How does a binder grip a surface where greasy side chains lie right beside charged and polar ones? It has to cover the hydrocarbon while giving each polar group a partner in exchange for the water it loses. Our site, on a bacterial type II toxin-antitoxin toxin of the RelE/ParE family, poses that problem. All structures and outcomes here are computed predictions, with no assay behind them.

The target: MKYQVILSKAIRRHLNRLPGNVRNIARQQIISLSEQPRPGNAKELEGHPEHYRMWIMGKFRLVWYISEDEQSVDILYVGPKSPELYAYLGLSRTESDSR

The starting binder, 94 residues long: EESFEEQFARIAERFFEAFSQYQQQGQQGRQQFQQQVQQLIDELDQINRRILRNGAREYTRRYERYRDLLRRALNRDQQEIDRLSDELFDLFLQ

Co-folded model of the target and the binder:
């Protein structure tokens, strides 16, 4: 089953600012999400159903939301790990970043 | 059972993986990258044969654009391949 990938202009700009090899891995992962939106290396954000995250090359993070009703994957963040990630996304903090 | 959109998505996914490897390896990775892209072109041509067999004319232009981008990537430097990769990702998002 294929999910529609949604990328805002802001997320496209963030994607384009990544280092070249990181950018291409992120593109690969985003395409893969359109076919399997809950891969084994994803972790659901605690307290925020259907919001997921994964690491990109150890230092970068990809965050997305899945709508089964719309059959879509909305890319919410791509960039370095940030302690302010939840504030940036407008989500409440529910998890330590010690993981 | 796999749609043509899914078949094109796999071509794009494998291209970005191959190019990321090439970027990591530098000049040493050029021959491997060229071989991987040629394999993708061959697979893309198989997709086109299925398009023609099934009369799925709406995919003809996408095949042509993917093929042109992959063919051009075979003999370009990494800077130009990077611009081609931007175009390929835009095609996927359509």
């Amino acid at each position: 089953m294929k999910y529609q990938v949604i990328l805002s202009k802001a997320i496209r700009r963030h994607l384009n600012r990544l280092p070249g090899n990181v950018r291409n891995i992120a593109r690969q992962q985003i395409i893969s999400l359109s076919e399997q939106p809950r891969p084994g290396n994803a972790k659901e954000l605690e307290g925020h159903p259907e919001h997921y995250r994964m690491w990109i090359m150890g230092k970068f993070r990809l965050v997305w939301y899945i709508s089964e009703d719309e059959q879509s994957v909305d890319i919410l963040y791509v960039g370095p790990k940030s302690p302010e990630l939840y504030a940036y996304l407008g989500l409440s903090r529910t998890e330590s970043d010690s993981r | 059972e796999e749609s043509f959109e899914e078949q094109f998505a796999r071509i794009a996914e494998r291209f970005f993986e191959a190019f990321s490897q090439y970027q990591q390896q530098g000049q040493q990775g050029r021959q491997q990258f060229q071989q991987q892209v040629q394999q993708l072109i061959d697979e893309l041509d198989q997709i086109n044969r299925r398009i023609l067999r099934n009369g799925a004319r709406e995919y003809t232009r996408r095949y042509e654009r993917y093929r042109d981008l992959l063919r051009r990537a075979l003999n370009r430097d990494q800077q130009e391949i990077d611009r081609l990769s931007d175009e390929l990702f835009d095609l996927f998002l359509q």

The binder presents helices 1 and 4, laying F16, F89 and F92 around target I31 and pairing D82 and D86 with target arginines. Each variant is compared with the baseline, the best design so far.

Evaluate A9G/S85R/F92I: better binder, worse binder, or equivalent?

Prediction: A far worse binder, with no reliable placement on the target. Binder S85 hydrogen-bonds to target R27, so arginine there may be repelled. Glycine can also destabilize helix 1, and isoleucine shrinks the cover over target V5 and I31. We cannot apportion the blame.

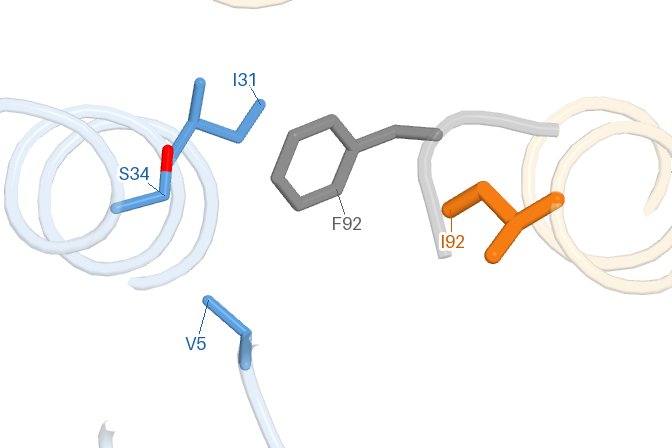
F92I laid onto the earlier pose near target V5, I31 and S34, with the old side chain gray, the new one orange and target residues blue. Throughout, dashed lines are the polar contacts of just the one model drawn; the description keeps to bonds found in a majority of the models.

Can you tell me whether Q23N/F89D/F92L binds less or more avidly than the baseline?

Prediction: Much less avidly, and the model cannot settle on a complex. Binder F89 nestles among target L7, L15, R27 and I31, largely oily surroundings for an aspartate. The shorter N23 may also miss the hydrogen bonds that Q23 makes to target N21 and N24.

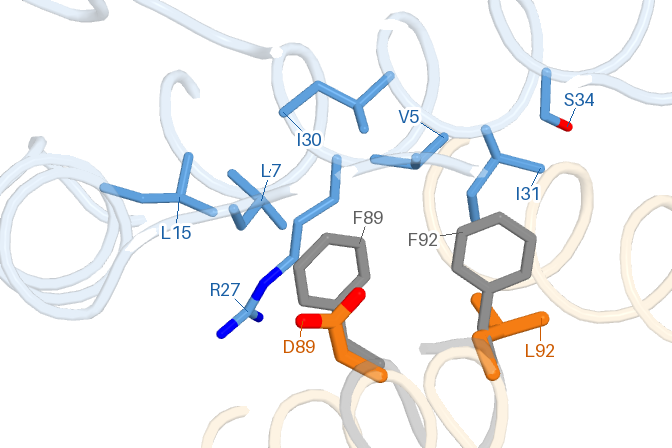
F89D and F92L laid onto the earlier pose near target V5, L7, L15 and I31.

Were the binder to carry S85A, how would it fare?

Prediction: Better, and this becomes the baseline. Alanine gives up the hydrogen bond to target R27 and only grazes that residue and N24. Yet binder F89 now reaches target I30, D90 pairs with target R12, and L93 moves from target L7 to V5. A small, helix-favoring residue plausibly lets helix 4 seat better.

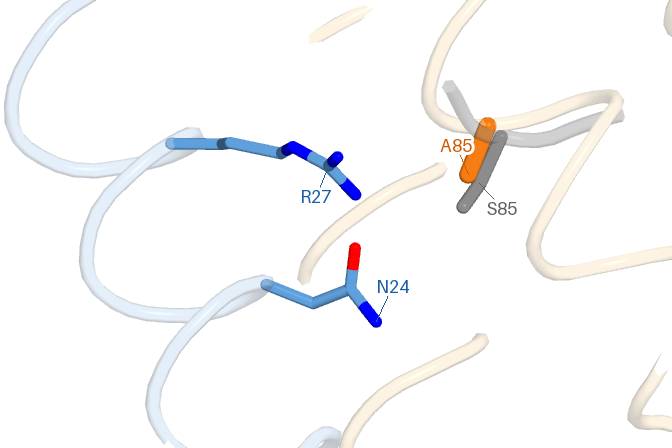
S85A beside target N24 and R27.

What happens to binding if we go with F92H?

Prediction: It gets weaker. Phenylalanine at this helix 4 position spans target V5, I31 and S34, while histidine keeps only I31. A polar ring probably suits this mostly nonpolar patch less well.

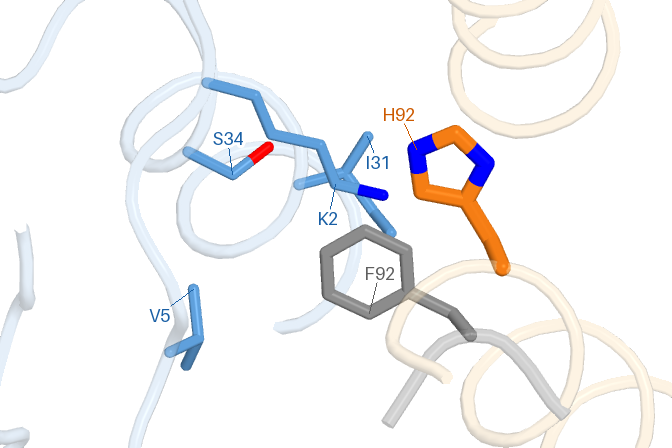
F92H with target K2, V5, I31 and S34.

What is the net effect on binding of E5L?

Prediction: Essentially none, so the baseline keeps E5. Near the start of helix 1, glutamate skims target K2 and leucine skims target M1. Neither appears close enough to contribute much.

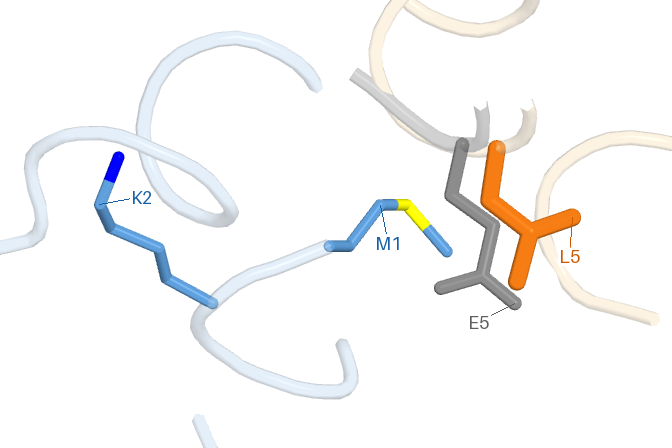
E5L near target M1 and K2.

Would you expect A85Q to loosen the binder's hold?

Prediction: Yes, severely, leaving no trustworthy pose. Glutamine could in principle hydrogen-bond to target N24 or R27, but the space beside them seems too tight for anything much larger than alanine or serine.

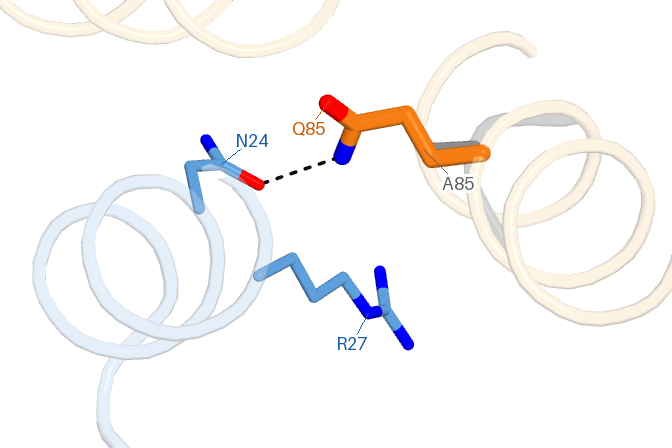
A85Q beside target N24 and R27.

Is E13Q a better binder, a worse one, or equivalent?

Prediction: About equivalent, so E13 stays. Glutamine removes a negative charge near target E35 and still lies against Q28 and I31, but loses S32. Either the effects cancel or the repulsion is minor.

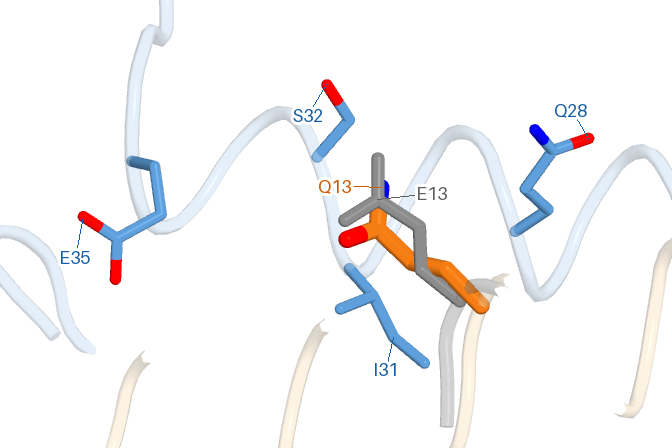
E13Q among target Q28, I31, S32 and E35.

Would you say A12I/E13K/D86E binds less or more avidly?

Prediction: Less avidly. Binder I12 gains firmer contact with target I31, and K13 forms a salt bridge to target E35. However, E86 trades aspartate's bridges to target R12 and R27 for a hydrogen bond to N16. That loss may outweigh the gains: keeping a charge does not guarantee keeping its partners.

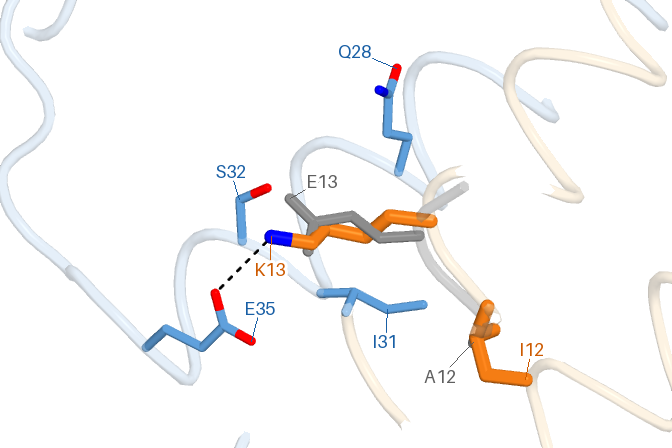
E13K and A12I with target Q28, I31, S32 and E35.

How would a binder carrying L93R fare?

Prediction: Far worse. Leucine near the end of helix 4 rests on target V5. Arginine shifts to L7 and brings its positive charge close to target R12, so repulsion probably compounds the lost hydrophobic contact.

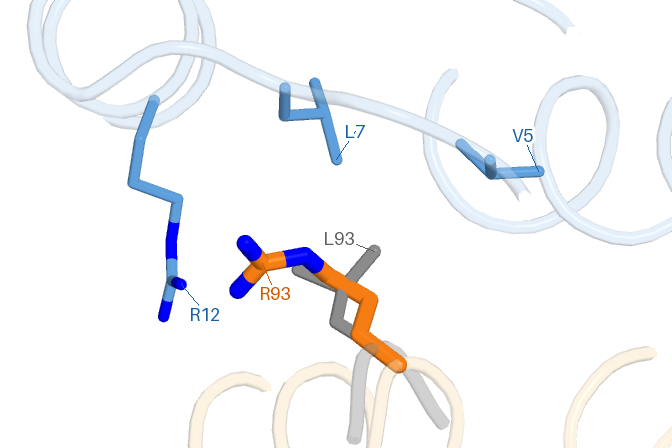
L93R near target V5, L7 and R12.

What happens if we choose D90E/F92M/L93F?

Prediction: Binding gets much weaker. Binder E90 keeps the bridge to target R12, and F93 touches target V5, L7 and I31, while M92 lets go of V5 and S34. Over on helix 1, E13 loses target Q28 and S32, and F16 loses N24, though new hydrogen bonds appear. The binder may be reseating unfavorably, but the contacts give no clear explanation.

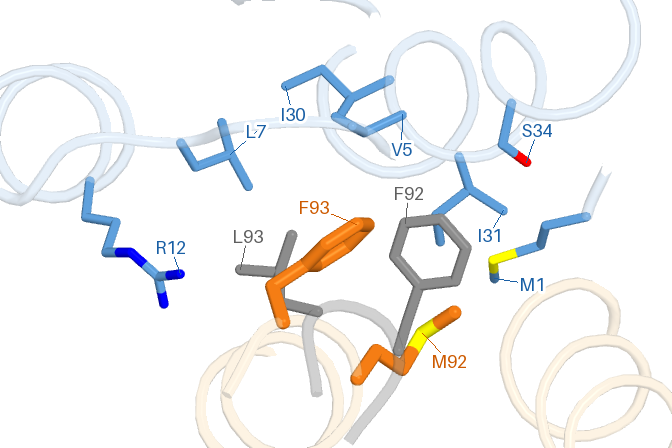
L93F and F92M with target V5, L7, R12, I31 and their neighbors.

What net effect does F89L have?

Prediction: A large loss in binding. The phenyl ring touches target L7, L15, R27, I30 and I31, and leucine retains only I31. Binder S20 also loses its hydrogen bond to the target N21 backbone. Being hydrophobic is apparently not enough here, since the side chain must also fill the hollow.

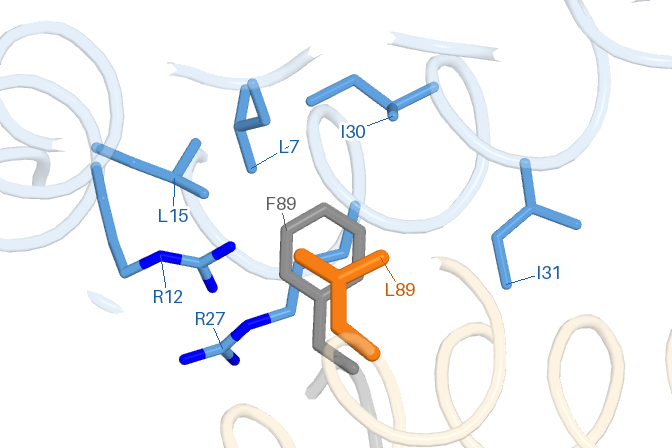
F89L among target L7, R12, L15, R27, I30 and I31.

Would E13Y/D86Y/D90Y loosen the hold?

Prediction: Yes, greatly. Binder Y13 hydrogen-bonds to target Q28 but leaves I31 and S32. Y86 leans on target N16, Y90 only brushes R12, and both aspartates' salt bridges vanish. Neutral rings are probably poor substitutes for acids facing arginines.

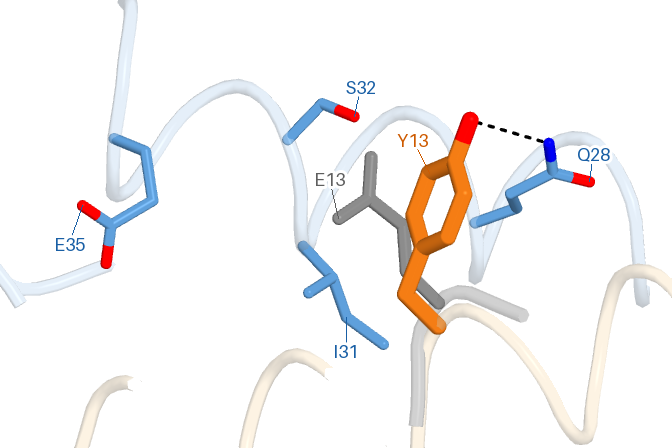
E13Y with target Q28, I31, S32 and E35.

Judge F19R/F89W/L93K: better, worse, or equivalent?

Prediction: A far worse binder, with no dependable docked structure. Binder F19 loses the ring that lies against target N24, and position 89 grows bulkier. Lysine at 93 may repeat arginine's trouble near target R12, though no change is isolated.

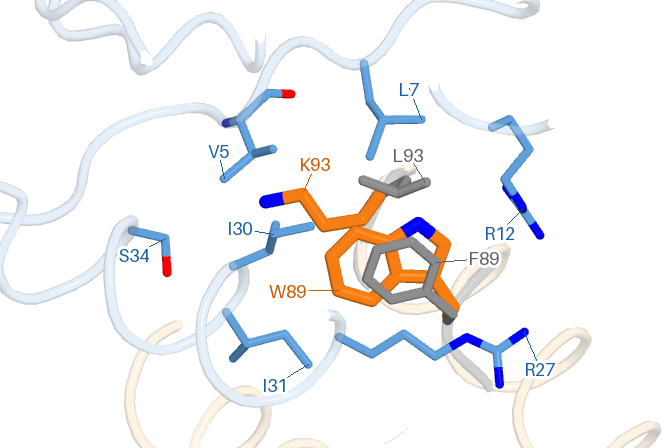
F89W and L93K laid onto the earlier pose near target V5, L7, R12 and I31.

Does E5L/E6V/D82E bind less or more avidly?

Prediction: More avidly, and all these changes enter the baseline. Binder V6 nestles against target M1 and E35, which glutamate only skirted. The longer E82 keeps the bridge to target R23, adds one to R27 and hydrogen-bonds to N24. L5 still only skims target M1 and made no difference alone, so the gain probably comes from V6, E82 or both.

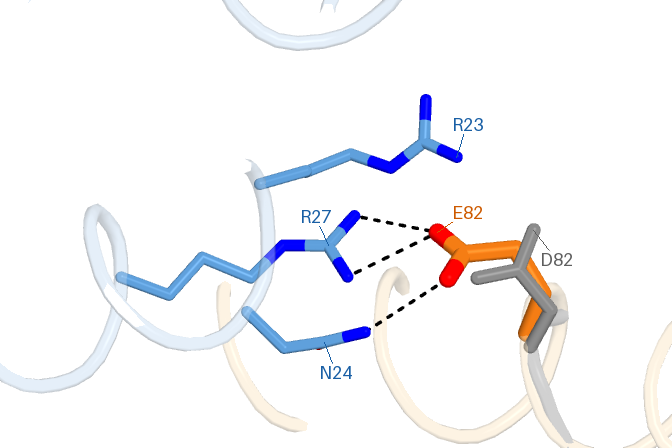
D82E with target R23, N24 and R27.

Were we to introduce S3I/F16S/F89W, how would the binder fare?

Prediction: Far worse. Binder position 3, in a loop, has no lasting target contact either way, and W89 keeps phenylalanine's neighbors. S16, however, holds only target Q28, abandoning N24, R27 and I31. Losing that broad ring is the likeliest cause, though tryptophan may contribute, and the bridge from binder D86 to target R12 also breaks.

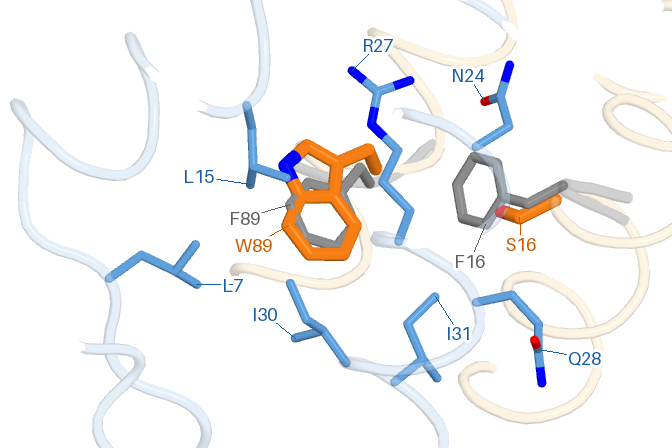
F89W and F16S with target L7, L15, N24, R27, Q28, I30 and I31.

What becomes of binding with V6I/E82T/F92R?

Prediction: It weakens sharply, and no convincing complex emerges. V6I is chemically mild, but threonine cannot replace glutamate's bridges to target R23 and R27, and binder R92 would bring charge to target V5 and I31. Either could be costly.

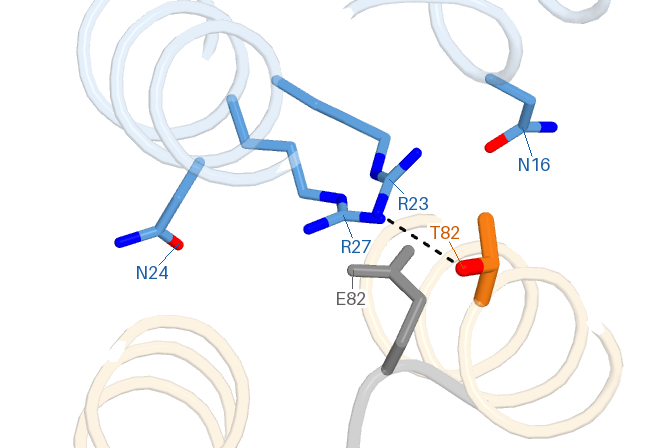
E82T near target N16, R23, N24 and R27.

On balance, what does V6W/A85W/D90Y do?

Prediction: It brings a large loss in binding, with the binder's placement uncertain. If glutamine is too big at binder position 85, tryptophan should be too. W6 may also crowd target M1 and E35, and Y90 cannot form a salt bridge with target R12.

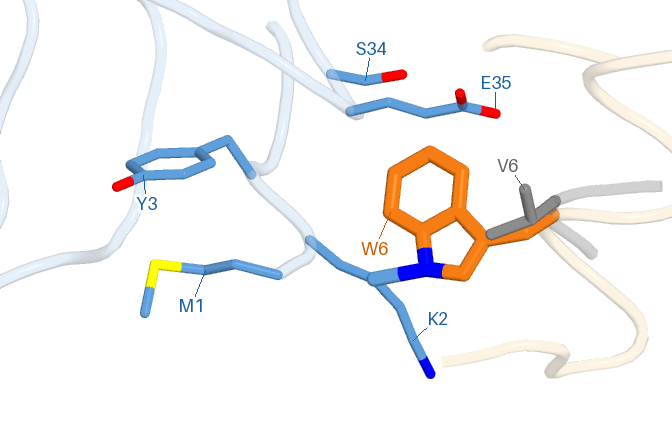
V6W near target M1, K2, Y3, S34 and E35.

Do you expect A12I/E17I/F92M to loosen the hold?

Prediction: No, it is roughly unchanged, and the baseline stands. Binder I12 only grazes target I31, I17 settles against Q28, and M92 keeps I31 while losing V5 and S34. The bridge from binder D86 to target R12 goes too. Methionine seems tolerable at 92 in this company, perhaps because it stays nonpolar or because I17 compensates.

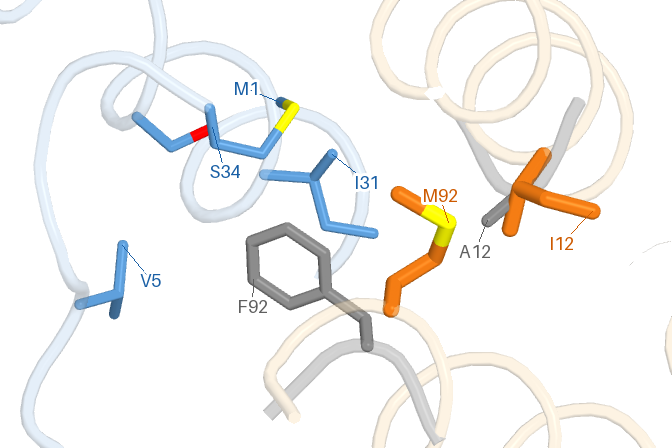
F92M and A12I with target M1, V5, I31 and S34.

Evaluate F16V/F19I/E82V: better, worse, or equivalent?

Prediction: A far worse binder, which the model cannot place reliably. Smaller branched side chains replace the helix 1 rings around target N24, and valine removes the acid facing target R23 and R27. Any of these could contribute.

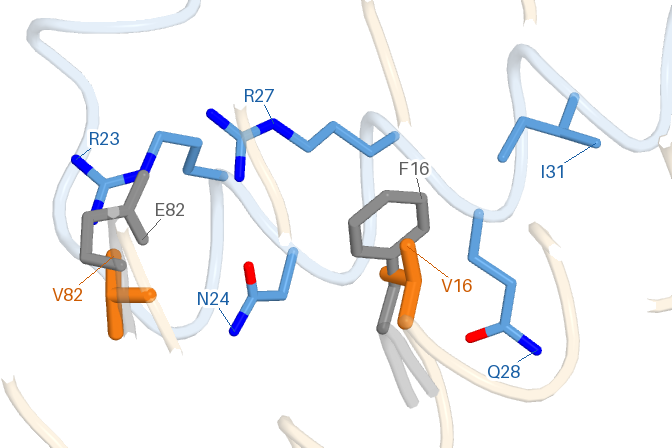
F16V and E82V with target R23, N24, R27, Q28 and I31.

The best design overall carries E5L/E6V/D82E/S85A. It has a confidently modelled interface and is predicted to bind far better than the start: EESFLVQFARIAERFFEAFSQYQQQGQQGRQQFQQQVQQLIDELDQINRRILRNGAREYTRRYERYRDLLRRALNRDQQEIERLADELFDLFLQ

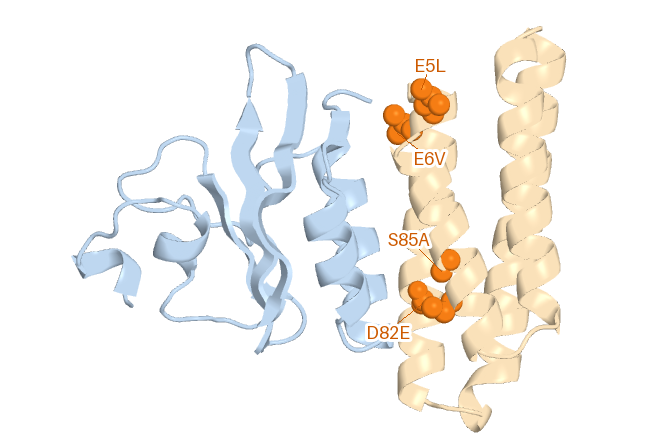
The final complex, with the target pale blue, the binder pale orange and side chains that differ from the start as orange spheres.

What, then, does this target want? The predictions favor a hydrophobic center around target I31, with phenylalanine at binder 89 filling the hollow by L7, L15 and I30. They favor a nonpolar residue at 92, with phenylalanine the safest choice, and, on less direct evidence, a broad ring at 16. Beside this center, they favor acids of the right reach at binder 82, 86 and 90, facing target R23, R27 and R12. Binder S20 and Q23 supply hydrogen bonds around target N21 and N24, though neither is tested alone, and valine at 6 may help by covering target M1.

Binder position 85 does best with little alanine, even at the cost of a hydrogen bond, while 5 and 13 tolerate modest changes. The predictions disfavor bulk at 85, a smaller side chain at 89, a polar one at 92, positive charge at 93, and trading away the acids that meet the target's arginines.